Side-chain substitutions in a minibinder against a Leptospira CheX-like protein

The target is the chemotaxis phosphatase CheX-like domain-containing protein from Leptospira.

Target sequence: MSLNIDPLLDEKFILTISQIFPEFLEKNLGVHAVREAFGPSKNEGLCYENCTSVEFQGEAKGKLYLAMDGYTKLKLLPKIARSFHIDPTIRSHAASIMLEFANQICAELISEMKLGRFQIDILPPENLNNKLVPIDLENLRQYILIYFLKDEDAKEYLGRIYLILLMQKY

Starting binder sequence: DDREVLSLDTIKSRVRSLIREFKLDKDDTVLIVQLLYAKYIITDDDLREIHKVVVEENSEFNGVTAEEFIAMVR

Folding the sequences together gives this model.
Amino acid sequence: MSLNIDPLLDEKFILTISQIFPEFLEKNLGVHAVREAFGPSKNEGLCYENCTSVEFQGEAKGKLYLAMDGYTKLKLLPKIARSFHIDPTIRSHAASIMLEFANQICAELISEMKLGRFQIDILPPENLNNKLVPIDLENLRQYILIYFLKDEDAKEYLGRIYLILLMQKY
Amino acid sequence: DDREVLSLDTIKSRVRSLIREFKLDKDDTVLIVQLLYAKYIITDDDLREIHKVVVEENSEFNGVTAEEFIAMVR
């Protein structure tokens, strides 16, 4: 397989996330998301109370982590369940609901990247709740986006989502 | 410094291209300049030239001085 490396790959990936993620939350959950912070990062590991990763491969290789603390998870879970047409009072499958949430966000991201001419596939999501995840800084570029969340209807603070993007260096 | 060398003209062209292709607002415009700043050796004088590009391409930067723009990127 011949890889044509777009010199703007990281920028296009990040811009796609920045446009898709707030729209996804608004459309599907009624949650207003404001980008509070962005940056390249050199964290050697991550550990979050709720953390789901989705690996992608193809013309771009890497992982996207969707992370939050327990407060934010508690506030979002009923909204996510309702968007899947699941009774929000049923808590028996919270972990699988969070996995599917991350999967749907990444599927939309990859779908938009495919429209932009990048052939990228995603792998099944992985639950990394409360796990120390080492990051190989030698072979990966790391970016973090932090979103401050509000319930649009209730004007209620919901906490933050941390999106961590690892891009394979070529 | 691990950052790479890239000509200012190429950096400016990439900024203009991303703004136009993605129809970037002000915050996303700063975001892509921050990404380039992290990857390439870009001086304050280079940022002043990039500021001219972003003002030309995005009216939301009207009234944003070069020094204010530099502070946003750093």

All structures and effects on binding described here come from computation, not from measurement.

Round 1. What does Lys39→Val, in the binder's second helix, do to the starting design? Result: Computed binding goes down. Lysine forms a salt bridge with target Glu11 and a hydrogen bond to the backbone of target Pro7. Valine, short and uncharged, can make neither and only grazes target Tyr143, which probably explains the loss.

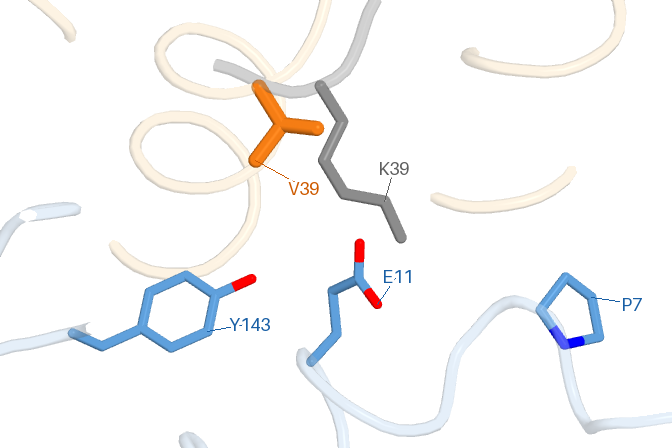
Lys39→Val with target Pro7, Glu11 and Tyr143, showing the old side chain in gray, the new one in orange and target residues in blue. The close-ups each come from a single predicted structure, whose polar contacts are dashed; some don't hold up in repeat predictions, and the text doesn't count them.

Round 2. How does the binder respond to Arg14→Glu and Glu21→Ile in its first helix, with Leu36→Ser in its second? Result: The set is predicted to be severely damaging. Originally, Arg14 rests against target Pro7 and Leu8, while Glu21 and Leu36 just brush target Lys12 and Glu11, respectively. The variant cannot be placed reliably on the target, so there are no new contacts to interpret.

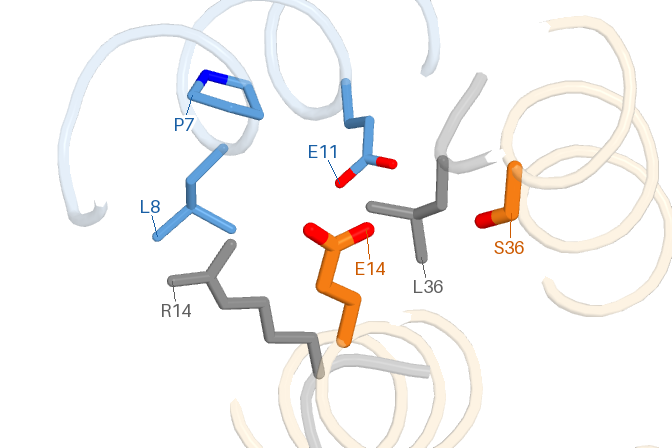
Arg14→Glu and Leu36→Ser with target Pro7, Leu8 and Glu11.

Round 3. What about Leu24→His in a binder loop, with Leu31→Tyr and Ile32→Trp in the second helix? Result: Computed binding falls steeply. Leu24 and Ile32 both lie against target Leu15, and Leu31 meets target Ile14, Arg35 and Phe38. After the substitutions, no dependable bound arrangement emerges. The aromatic rings may be too bulky for this patch, though their separate effects are unknown.

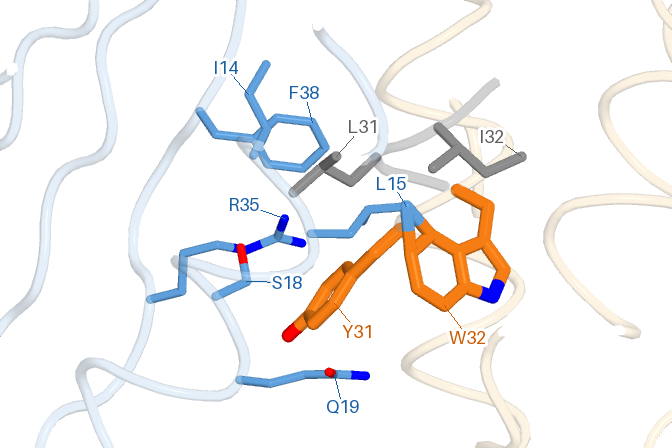
Leu31→Tyr and Ile32→Trp with target Ile14, Leu15, Arg35 and Phe38.

Round 4. Suppose Arg14→Val is paired with Leu24→Phe: what follows? Result: This is predicted to be highly damaging. The pair alters the arginine beside target Pro7 and Leu8 and the leucine beside target Leu15, and the binder's position becomes uncertain. Lost reach at position 14 or added bulk at 24 could be responsible.

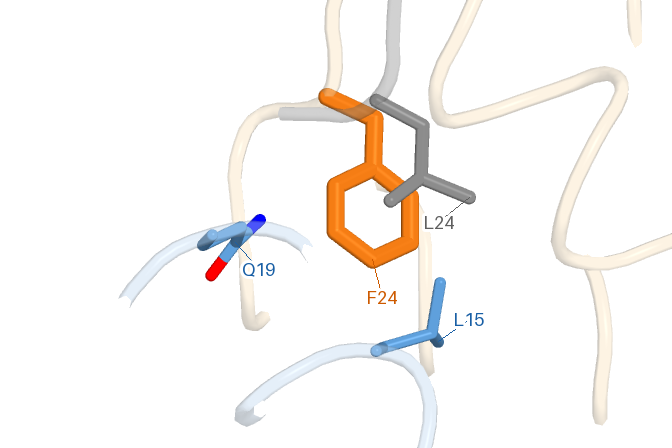
Leu24→Phe with target Leu15 and Gln19.

Round 5. How do Phe22→His in the first helix and Asp28→Asn in the second fare together? Result: Computed binding declines. Phenylalanine touches target Lys12 and Leu15 and has a backbone hydrogen bond to target Gln19; histidine keeps only the Leu15 contact. Asn28 stays against target Leu15, but loses aspartate's hydrogen bond to target Ser18 and trades its salt bridge with target Arg35 for a hydrogen bond. Either substitution could carry the cost.

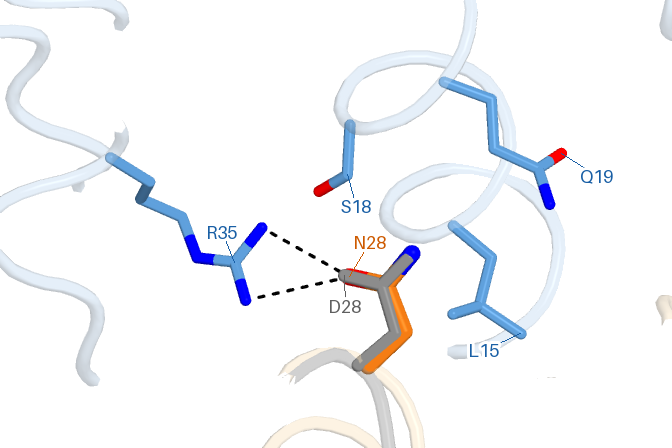
Asp28→Asn with target Leu15, Ser18, Gln19 and Arg35.

Round 6. What happens with Lys39→Thr? Result: The substitution is predicted to be damaging. The links to target Glu11 and the Pro7 backbone vanish, and threonine finds no lasting partner. Since a small polar residue falls short as valine does, this position seems to need lysine's length, its charge, or both.

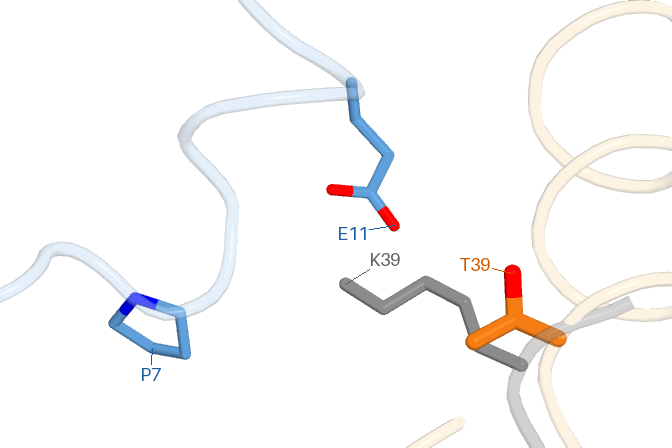
Lys39→Thr with target Pro7 and Glu11.

Round 7. What is the effect of His51→Tyr in the binder's third helix, with Gly63→Asp in a loop? Result: The pair is predicted to be tolerated, with essentially no change. Neither position engages the target steadily, before or after, although binder Asp27 loses its backbone hydrogen bond to target Arg35. The starting sequence remains the best design so far.

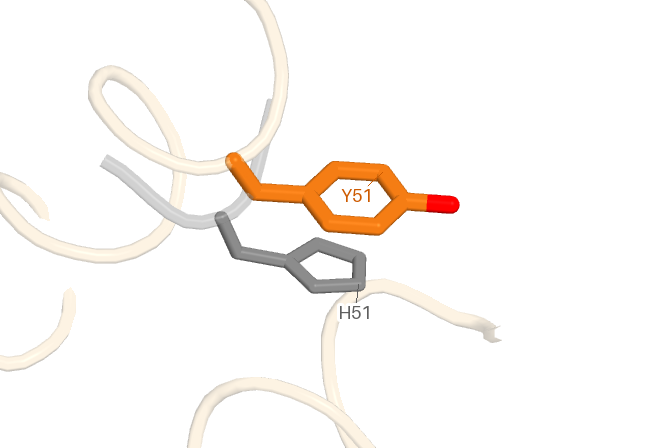
His51→Tyr, with no target residue near enough to be drawn.

Round 8. What comes of exchanging isomers in the second helix, Leu35→Ile? Result: Computed binding goes up, and this becomes the best design so far. Both side chains sit against target Glu11, Ile14, Phe38 and Tyr143. Elsewhere, binder Asp2 gains a salt bridge with target Lys169, and binder Lys39 meets target Arg141. Isoleucine branches closer to the backbone, which may let the binder seat itself better.

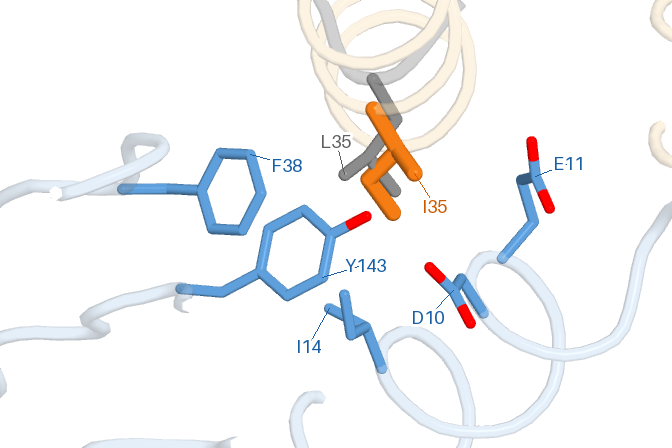
Leu35→Ile with target Asp10, Glu11, Ile14, Phe38 and Tyr143.

Round 9. With Ile35 in place, how does Leu31→Asp fare? Result: Computed binding drops. Leucine here spans target Ile14, Leu15, Arg35 and Phe38. Aspartate forms a salt bridge with that arginine and still touches the phenylalanine, but leaves Ile14 and Leu15. The new charge pair apparently does not repay the lost hydrophobic contact.

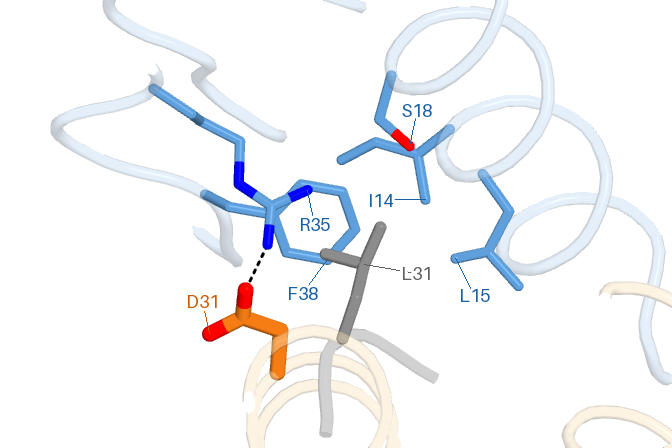
Leu31→Asp with target Ile14, Leu15, Arg35 and Phe38.

Round 10. And Leu31→Gln, together with Asp27→Val on the same helix? Result: The combination is predicted to be strongly damaging. Glutamine hydrogen-bonds to target Arg35 and keeps target Phe38, but gives up target Ile14 and Leu15. Val27 only skims target Arg35, without the earlier backbone hydrogen bond. This fits a preference for leucine's hydrophobic surface at position 31, though valine may share the blame.

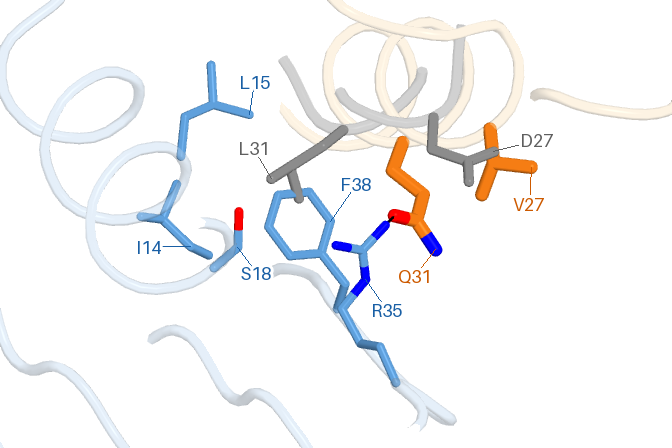
Leu31→Gln and Asp27→Val with target Ile14, Leu15, Arg35 and Phe38.

Round 11. What if Asp28→Asn comes with Phe22→Leu? Result: The pair is predicted to be advantageous, and both are carried forward. Leu22 touches target Lys12 and Leu15 more lightly than phenylalanine does. Asn28 remains against target Leu15 but lacks aspartate's salt bridge to target Arg35 and hydrogen bond to target Gln19. These thinner contacts do not explain the gain. Asn28 also appears in the losing pair of round 5, so it cannot be judged apart from its context.

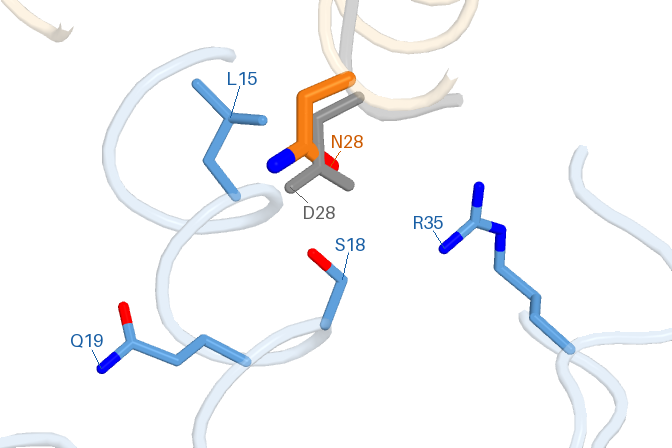
Asp28→Asn with target Leu15, Ser18, Gln19 and Arg35.

Round 12. Where do Leu22→Lys, Ile32→Leu and Ile35→Val take the design? Result: Computed binding rises, and all three enter the best design so far. Lys22 lies against target Lys12, perhaps through its hydrocarbon stem, and Leu32 preserves the contacts with target Glu11 and Leu15. Val35 keeps target Glu11, Ile14 and Phe38 while exchanging Tyr143 for Asp10. Binder Asp27 also gains a salt bridge with target Arg35, and binder Asn28 a hydrogen bond to target Ser18. The second helix may fit better overall, but no single substitution can take the credit.

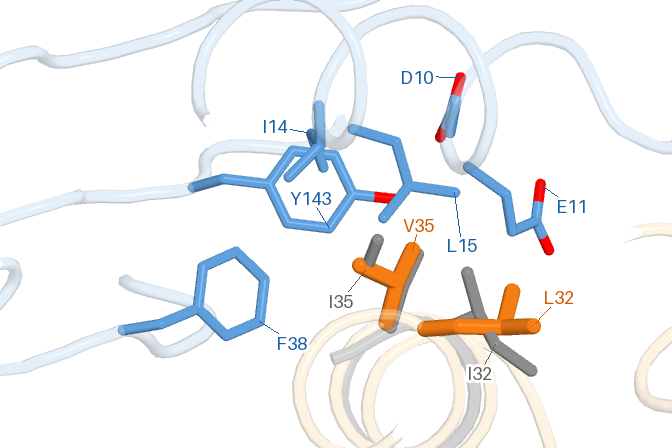
Ile35→Val and Ile32→Leu with target Asp10, Glu11, Ile14, Leu15, Phe38 and Tyr143.

Round 13. How about Leu32→Phe with Leu36→Glu? Result: Computed binding goes down sharply. Phe32 keeps target Glu11 but contacts target Leu8 in place of Leu15. Where Leu36 leans on target Glu11, glutamate now sets one negative charge beside another. Repulsion and the ring's bulk are both plausible causes, and binder Glu4 also loses a salt bridge with target Arg141.

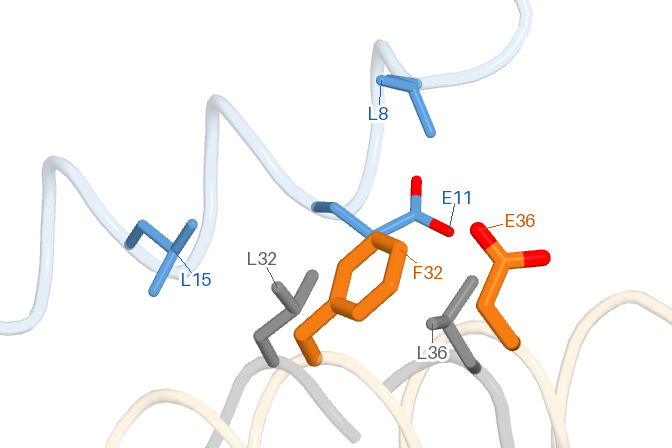
Leu32→Phe and Leu36→Glu with target Leu8, Glu11 and Leu15.

Round 14. What do Leu18→Lys, in the first helix, and Val35→Leu do together? Result: They are predicted to be very damaging. Leu18 touches target Leu8 and Lys12, whereas lysine reaches target Leu15 and brings its positive charge close to that of Lys12. Leu35 gains target Leu15 and loses target Asp10. The binder shifts, and its Asp2 and Glu4 lose their salt bridges. Repulsion and altered packing may both contribute.

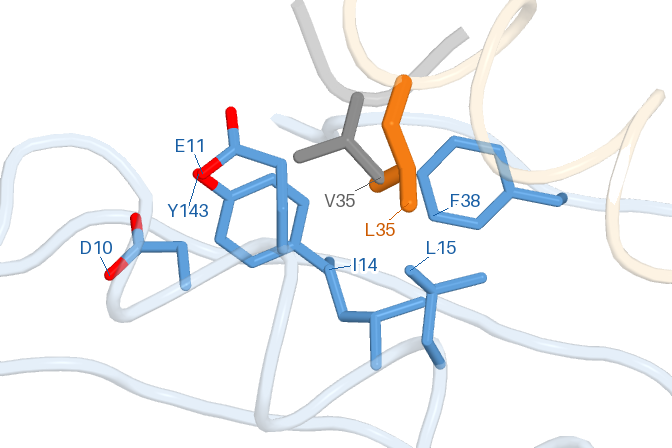
Val35→Leu with target Asp10, Glu11, Ile14, Leu15 and Phe38.

Round 15. What follows from Lys22→Phe with Asn28→Gln? Result: Computed binding holds about level, and the pair is not kept. Phe22 adds target Leu15 to the existing contact with target Lys12. Gln28 loses the hydrogen bond to target Ser18 and only brushes that residue and target Leu15 and Gln19. A gain may offset a loss, or both effects may be small.

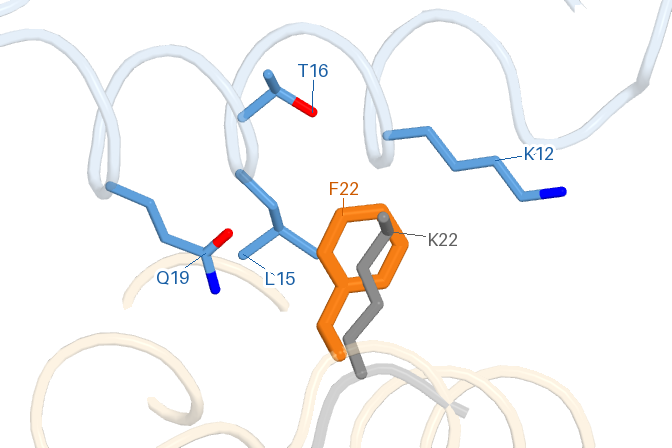
Lys22→Phe with target Lys12, Leu15, Thr16 and Gln19.

Round 16. What does Arg14→Leu do on its own? Result: Computed binding plunges. Arginine covers target Pro7 and Leu8, but leucine reaches only Leu8. Farther off, binder Lys22 parts from target Lys12, and binder Asp27 loses its salt bridge with target Arg35. Arginine's long side chain may help position the binder against this target loop, a reading consistent with rounds 2 and 4.

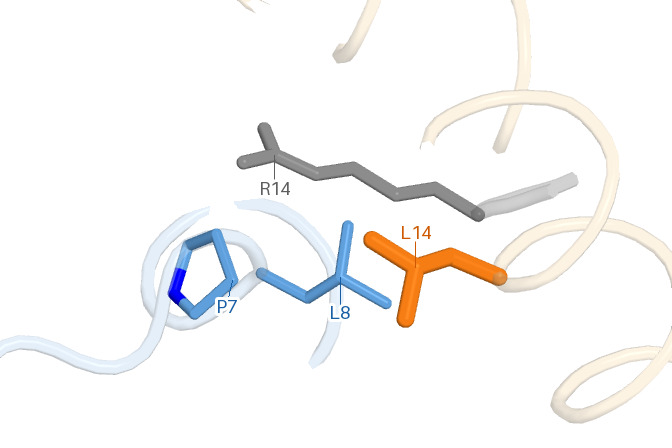
Arg14→Leu with target Pro7 and Leu8.

Round 17. How does Val35→Leu fare alone? Result: It is predicted to be damaging. Leucine touches target Tyr143 in place of Asp10. Binder Lys22 leaves target Lys12 for Leu15, Thr16 and Gln19, while the salt bridges from binder Asp2 and Glu4 disappear. As in round 8, branching near the backbone seems to suit position 35. The larger drop in round 14 suggests that Lys18 adds a cost of its own there.

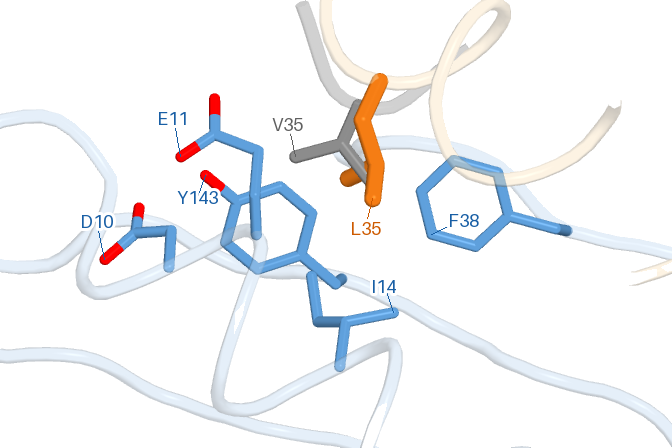
Val35→Leu with target Asp10, Glu11, Ile14, Phe38 and Tyr143.

The best design overall comes from round 12, and its predicted binding is far better than that of the start. It carries Phe22→Lys, Asp28→Asn, Ile32→Leu and Leu35→Val.

Final binder sequence: DDREVLSLDTIKSRVRSLIREKKLDKDNTVLLVQVLYAKYIITDDDLREIHKVVVEENSEFNGVTAEEFIAMVR

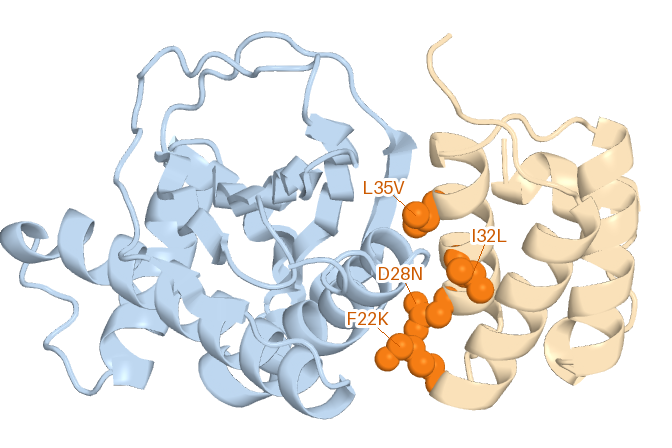
The whole final complex, with the target in pale blue, the binder in pale orange and side chains that differ from the start as orange spheres.

What does this target want from a binder? The predictions favor a second helix that lays moderately sized aliphatic side chains across target Glu11, Ile14, Leu15 and Phe38. That means leucine at binder position 31, leucine or isoleucine at 32, and a beta-branched valine or isoleucine at 35. Beside this core, they favor long, positively charged side chains: binder Arg14 against target Pro7 and Leu8, and binder Lys39 reaching target Glu11 and the Pro7 backbone.

In the best model, binder Asp2, Glu4 and Asp27 pair with target Lys169, Arg141 and Arg35, respectively, though no round isolates their value. Binder positions 22 and 28 appear more permissive, with the outcome depending on the combination.

The predictions argue against shortening binder residues 14 or 39, trading hydrophobic contact at 31 for a polar bond, and using leucine at 35. With less certainty, because these substitutions come in groups, they also disfavor large aromatic rings at 31 and 32, a negative charge at 36 beside target Glu11, and a positive charge at 18 beside target Lys12.